# Design review of a minibinder against Cas2

The starting design was a 78-residue, largely helical minibinder with no settled position on its target, the CRISPR-associated endonuclease Cas2 from Betaproteobacteria. All structures and outcomes were computed rather than measured, with each mutation judged by how a model rated the predicted interface.

Target sequence: MTTTRPRLTRWHIAYDIADPRRLRRVERALAAVGERVHNSLFVCELSAAELSALQTRLDERIDAGADVLRYTPLCRRDEARLRHLGRSASPDRADAWIV

Starting binder sequence: SSEELLASMTPEQRQMVADIQSLLPKFDKKIIVKFLRNNYSDEFKSEKQIKRLVKLLFKNKAKTAEEIYKLYLQVVNQ

Computed backbone of the complex, before any changes:
Amino acid sequence: MTTTRPRLTRWHIAYDIADPRRLRRVERALAAVGERVHNSLFVCELSAAELSALQTRLDERIDAGADVLRYTPLCRRDEARLRHLGRSASPDRADAWIV
Amino acid sequence: SSEELLASMTPEQRQMVADIQSLLPKFDKKIIVKFLRNNYSDEFKSEKQIKRLVKLLFKNKAKTAEEIYKLYLQVVNQ
Repeated sequence: MTTTRPRLTRWHIAYDIADPRRLRRVERALAAVGERVHNSLFVCELSAAELSALQTRLDERIDAGADVLRYTPLCRRDEARLRHLGRSASPDRADAWIV
Repeated sequence: SSEELLASMTPEQRQMVADIQSLLPKFDKKIIVKFLRNNYSDEFKSEKQIKRLVKLLFKNKAKTAEEIYKLYLQVVNQ
């Protein structure tokens, strides 16, 4: 209790990546910070800073015209942090679930 | 001494140090440089200082808030 720890939020990160090479790169990046729980779905426990860094990493690895990423938070306690992200508490992209 | 050093941080510096601490085990230098540029540019005089800090953080395998803040002060004071 003597250390300040960042608050973590559990995120479901779903993806549909059209190219096999990009798919491997995306999955390796996700595996570094989370666990696969289903086909094309990872669970990651992330602070706001870690989420921002992960989004940057994944955006660099995908083709925005062909690939889909969806971030779904499991907690609504993130509004105070969203000024770092500049937007709403949850991803607003409603994507097809590829399960 | 560690307590005195950490007490000297501004609220924004305290948040920056906590953020760096959480990122170091999981993310590489390039991503952390981008993060600091995008979110904490006001705490540095230039991109060069950001890159220097991140280089030192990895070279020294910094982990604690005290270690991170000491390196930050080293960089921004010169």

Each mutant was made from, and compared with, the best design so far, called the baseline. All mutations were in the binder.

1. K26R changed a loop lysine that had no reliable contacts in the starting design. The mutant scored above the start and became the baseline. R26 formed a salt bridge with target E50, lay against V33 and E50, and hydrogen-bonded to the V33 backbone, while its own backbone bonded to target R57. Arginine's broad, donor-rich tip probably helped anchor the loop.

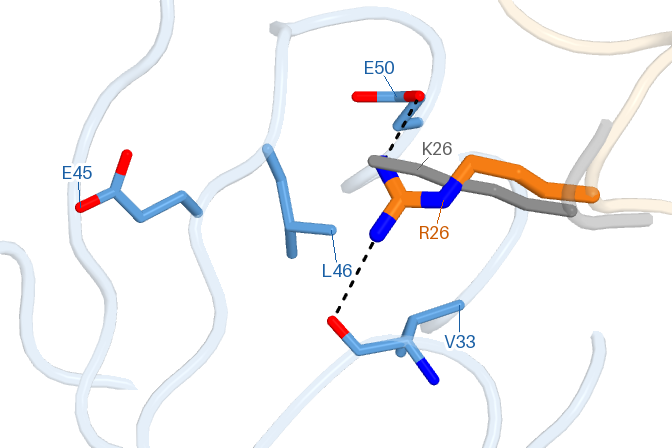
K26R beside target V33, E45, L46 and E50, with the old side chain gray, the new one orange and target residues blue. Here and below, any dashes link polar atoms that lie close in one sampled model; some don't hold up in repeat predictions, and the text doesn't count them.

2. F35R replaced a helix 3 phenylalanine that rested on target A49 and S52. It was expected to reduce affinity sharply and was dropped. The binder lost its defined placement, suggesting that these small target residues suited a flat, nonpolar ring better than a flexible, charged chain.

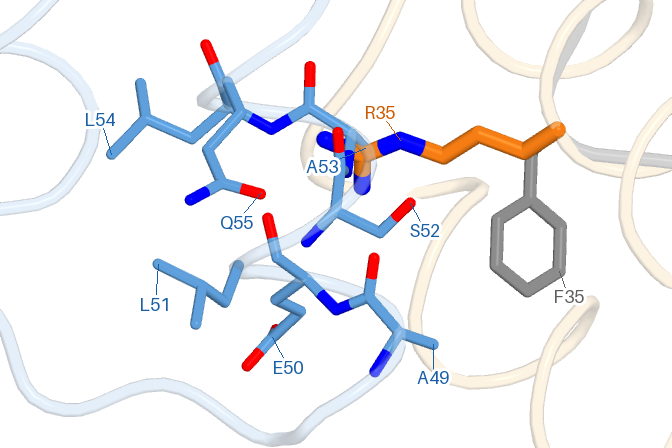
F35R laid onto the earlier pose, near target A49, S52 and A53.

3. A18S and I31E came together. A18, in helix 2, had no persistent contact, while I31, in helix 3, lay against target A53 and R57. The pair scored far above the baseline, and both were carried forward. E31 formed a salt bridge with R57 and S18 grazed target P6, although binder K30 lost its salt bridge to target E60. The new charge pair was a plausible cause, but this mutant could not separate the two mutations.

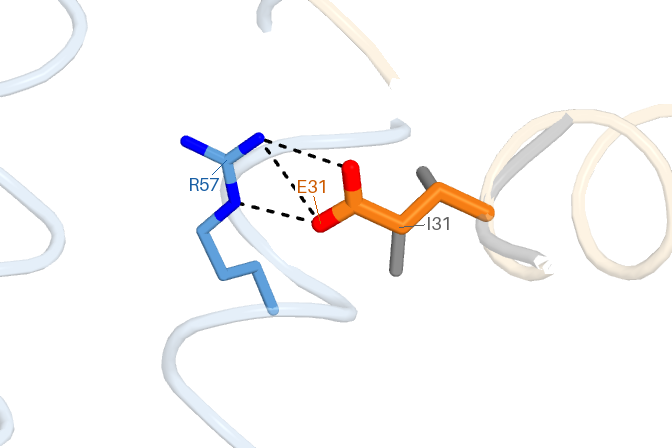
I31E beside target R57, with the old binder laid onto the new pose.

4. N39V altered a helix 3 asparagine that leaned on target L85. The mutant scored far below the baseline and was discarded. V39 found no lasting partner. The lost contact, or valine's poorer fit at this spot in the helix, may have been responsible.

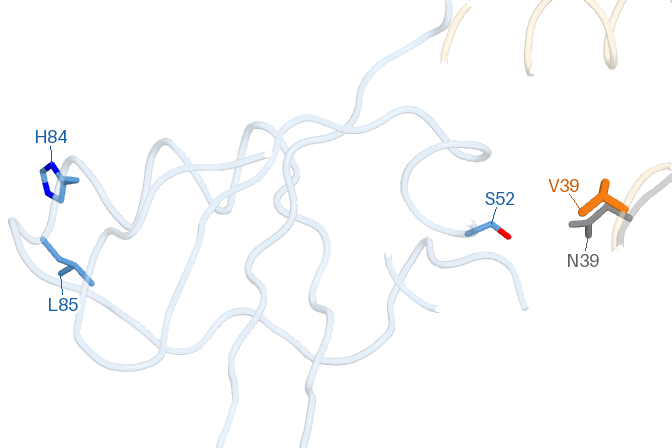
N39V near target S52, H84 and L85.

5. S18A and E31T replaced the serine that brushed target P6 and the glutamate paired with target R57. A large reduction in affinity was predicted, so the baseline stood. No reliable binding arrangement remained. Threonine's inability to keep the salt bridge was a likely factor, though S18A could have contributed.

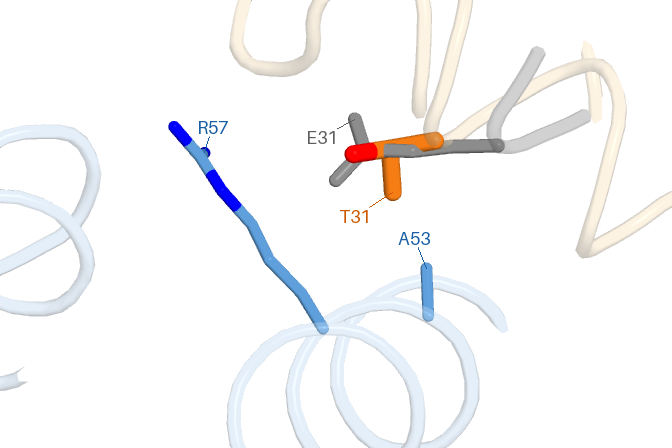
E31T beside target A53 and R57.

6. E43Q neutralized a helix 3 glutamate that had no consistent contact with the target. It was expected to enhance affinity, and this mutant became the baseline. Q43 made no consistent contact either, so the contacts did not explain the gain.

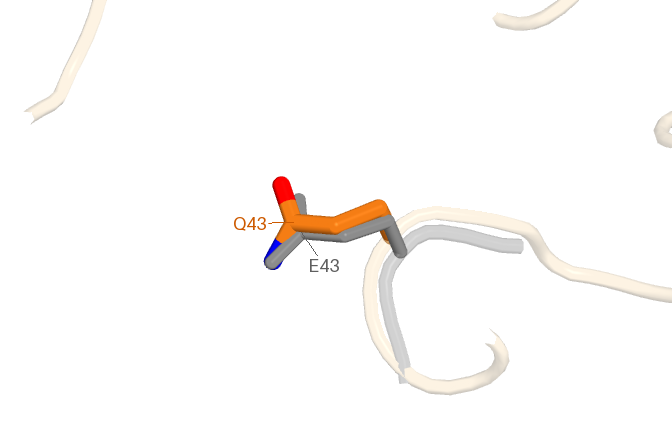
E43Q, with no target residue close enough to be drawn.

7. E31W put tryptophan in place of the glutamate that bridged to target R57. It scored far below the baseline and was not kept. The model could no longer place the binder with confidence, probably because the charge pair was gone, and perhaps also because of the ring's bulk.

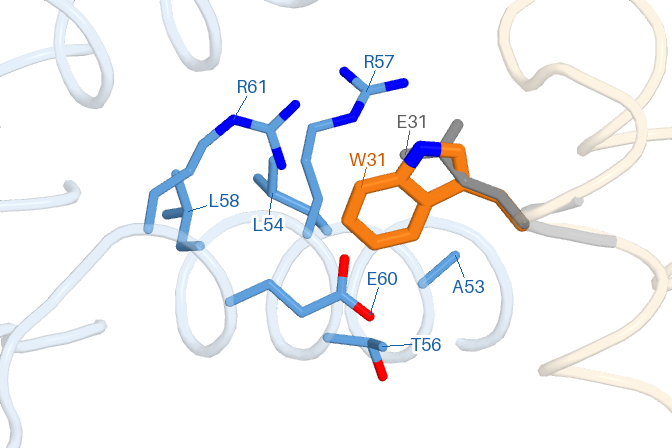
E31W laid onto the earlier pose, near target A53, T56, R57 and E60.

8. L6Y and E31P changed a helix 1 leucine that skimmed target T3 and, again, the partner of target R57. Together they were expected to reduce affinity greatly, and neither was retained. The complex had no dependable geometry. Proline removed the charge and may have distorted helix 3, but its effect was not separated from that of L6Y.

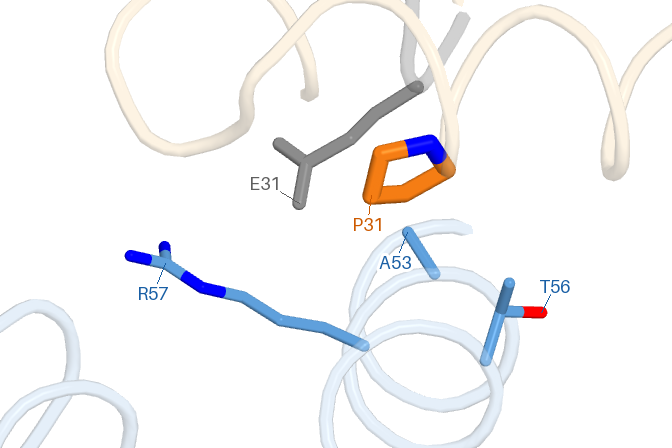
E31P beside target A53, T56 and R57.

9. R26K restored the original lysine. In this baseline, R26 hydrogen-bonded to the backbones of target V33 and E45, besides contacting E50 and R57. The mutant scored far below the baseline, so arginine stayed. K26 kept the E50 salt bridge, the V33 packing and the backbone bond to R57, but lost the hydrogen bonds to V33 and E45. New contacts from binder S22 to E50 and from binder E31 to R57 did not compensate. Arginine's value therefore seemed to lie in bonding to the target backbone, beyond simply supplying charge.

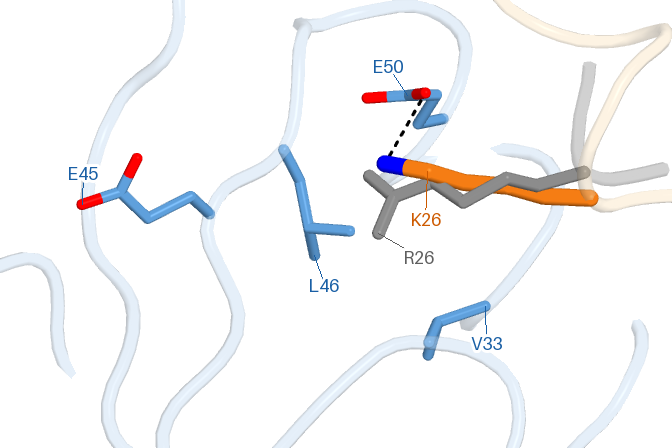
R26K beside target V33, E45, L46 and E50.

10. D19N and F27T altered a helix 2 aspartate lying on target A49 and a loop phenylalanine nestled among target V33, E50, A53, L54 and R57. Predicted affinity fell steeply, and the pair was rejected. No clear binding mode emerged. Threonine was probably too small and polar to fill the ring's place, although D19N may have shared the blame.

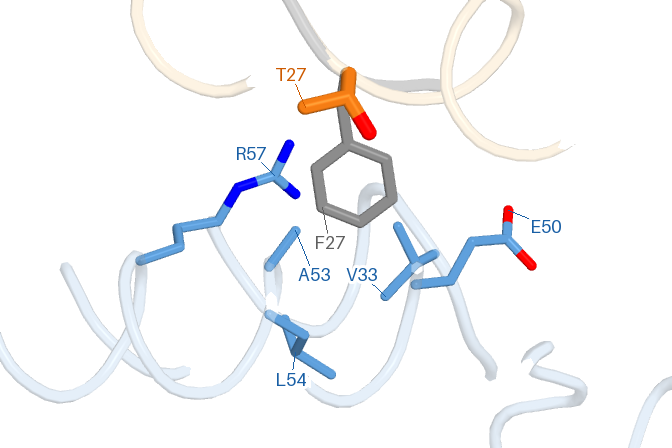
F27T laid onto the earlier pose, among target V33, E50, A53, L54 and R57.

11. R26K and E31T replaced both the arginine that engaged target V33, E45, E50 and R57 and the glutamate paired with R57. This mutant scored far below the baseline and was set aside. It had no settled position, whereas R26K alone had kept one, suggesting that losing the E31 salt bridge did further harm.

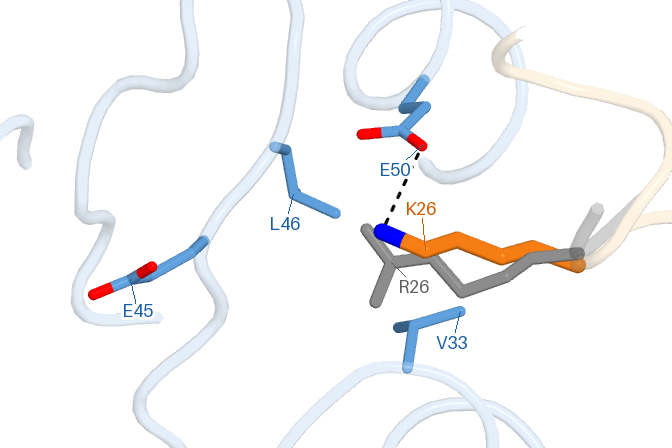
R26K in the double mutant, near target V33, E45, L46 and E50.

12. Q21L and L23K both fell in helix 2, where Q21 lightly touched target T3 and T4 and L23 sat against target A49 and E50. The combination was expected to reduce affinity substantially and went no further. The binder's placement became uncertain. Lysine may have spoiled the leucine's nonpolar packing, but Q21L was not ruled out.

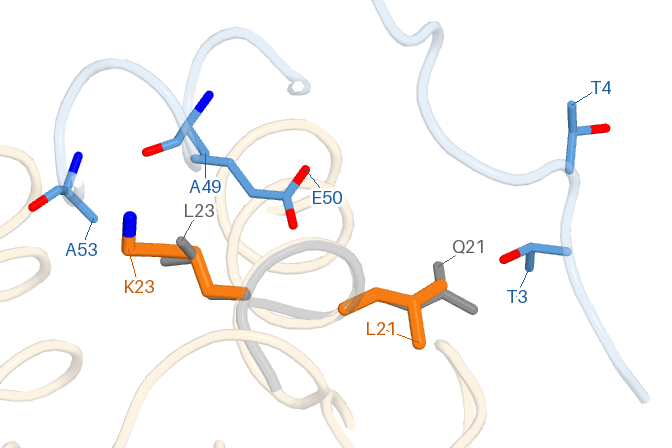
L23K and Q21L laid onto the earlier pose, near target T3, T4, A49 and E50.

13. R26A cut back the side chain that reached target V33, E45 and E50. The result scored far below the baseline, which was retained. No trustworthy arrangement was found, consistent with a methyl group supplying neither the salt bridge nor the side-chain hydrogen bonds.

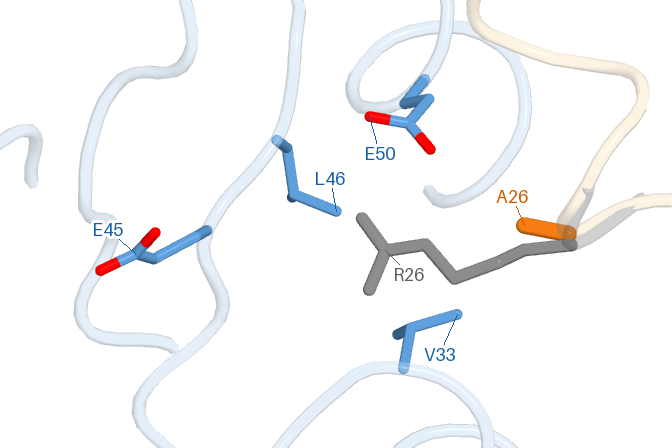
R26A laid onto the earlier pose, near target V33, E45, L46 and E50.

14. E31I returned the salt-bridge partner of target R57 to isoleucine while leaving binder S18 in place. It was expected to reduce affinity by a wide margin, so glutamate stayed. I31 lay against target A53 and R57 again, and binder R26 gained packing on target E50. This reversal isolated the benefit of E31 and implied that nonpolar contact could not replace the charge pair.

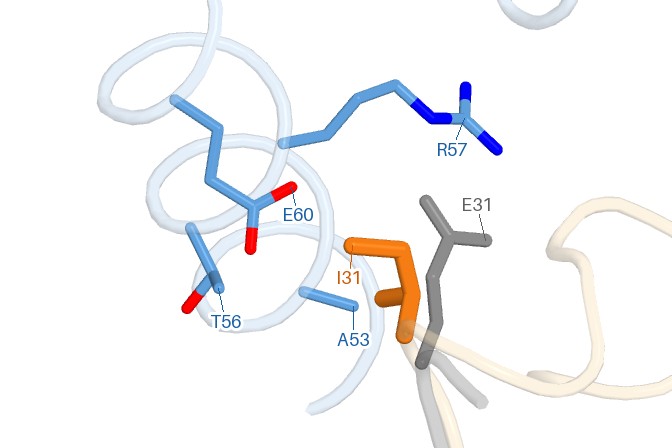
E31I beside target A53, T56, R57 and E60.

15. L23R exchanged the leucine on target A49 and E50 for arginine. Scoring far below the baseline, it was dropped. The binder had no well-defined position, even though the acidic E50 offered a possible partner. The site apparently favored nonpolar packing, and a second positive charge near binder R26 may have been unfavorable.

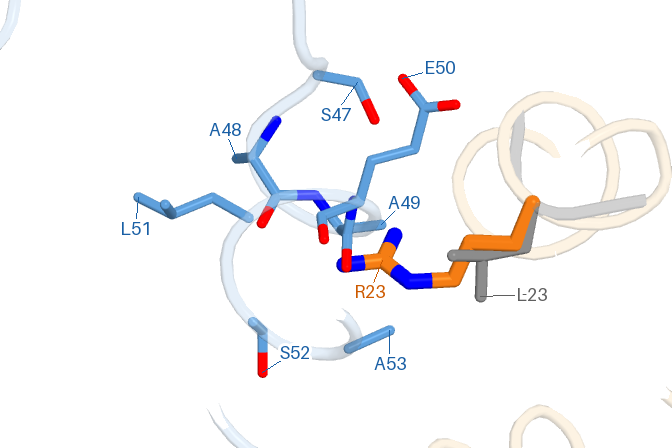
L23R laid onto the earlier pose, near target S47, A49, E50 and A53.

16. S2T added a methyl group to a helix 1 serine in glancing contact with target M1. The mutant scored about level with the baseline and was not adopted. Binder T2 had no regular partner, suggesting that the original contact mattered little.

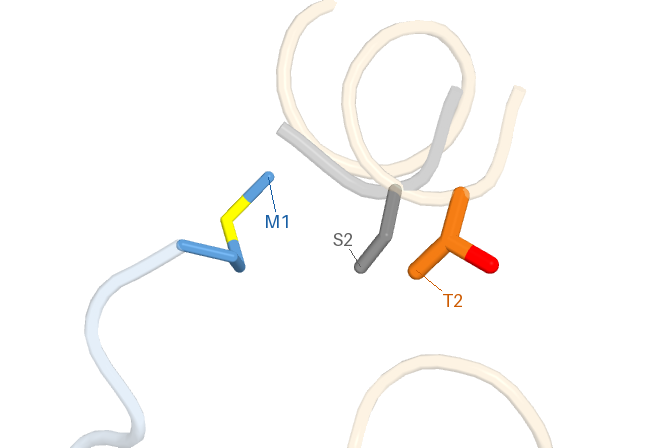
S2T near target M1.

17. S18Y placed an aromatic ring where serine had just reached target P6. Predicted affinity was essentially unchanged, and serine remained. Y18 rested on target T4, but contact with this probably flexible terminal stretch seemed to add little.

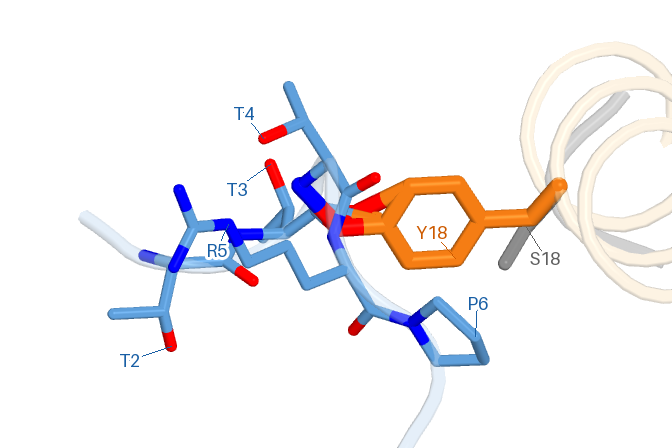
S18Y beside target residues T2 through P6.

The best design overall was mutant 6, which carried A18S, K26R, I31E and E43Q. It scored far above the start and had a confidently predicted interface.

Final binder sequence: SSEELLASMTPEQRQMVSDIQSLLPRFDKKEIVKFLRNNYSDQFKSEKQIKRLVKLLFKNKAKTAEEIYKLYLQVVNQ

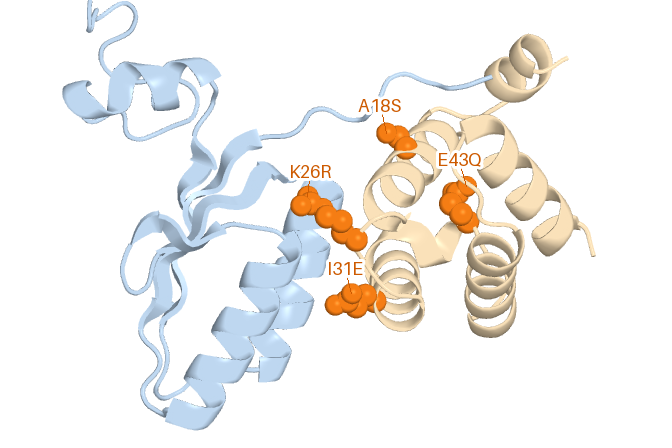
The final complex, with the target pale blue, the binder pale orange and the side chains that differ from the start shown as orange spheres.

The predictions favored a binder that gripped the target helix from A49 to E60, together with nearby V33 and E45. Binder position 26 needed arginine, which combined a salt bridge to target E50 with hydrogen bonds to the target backbone. Position 31 needed glutamate opposite target R57. Nonpolar packing came from binder L23 on A49 and E50, F35 on A49 and S52, and F27 between V33 and the helix, although F27 was never changed alone. Binder D19 on target A49, S22 on P6 and S47, and K34 paired with E60 completed the modelled interface, but were not tested individually.

The predictions also favored glutamine over glutamate at binder position 43 and asparagine over valine at 39, while the single mutations at 2 and 18 made little difference. They argued against putting positive charge at 23 or 35, giving up the acid at 31, or replacing R26, even with lysine.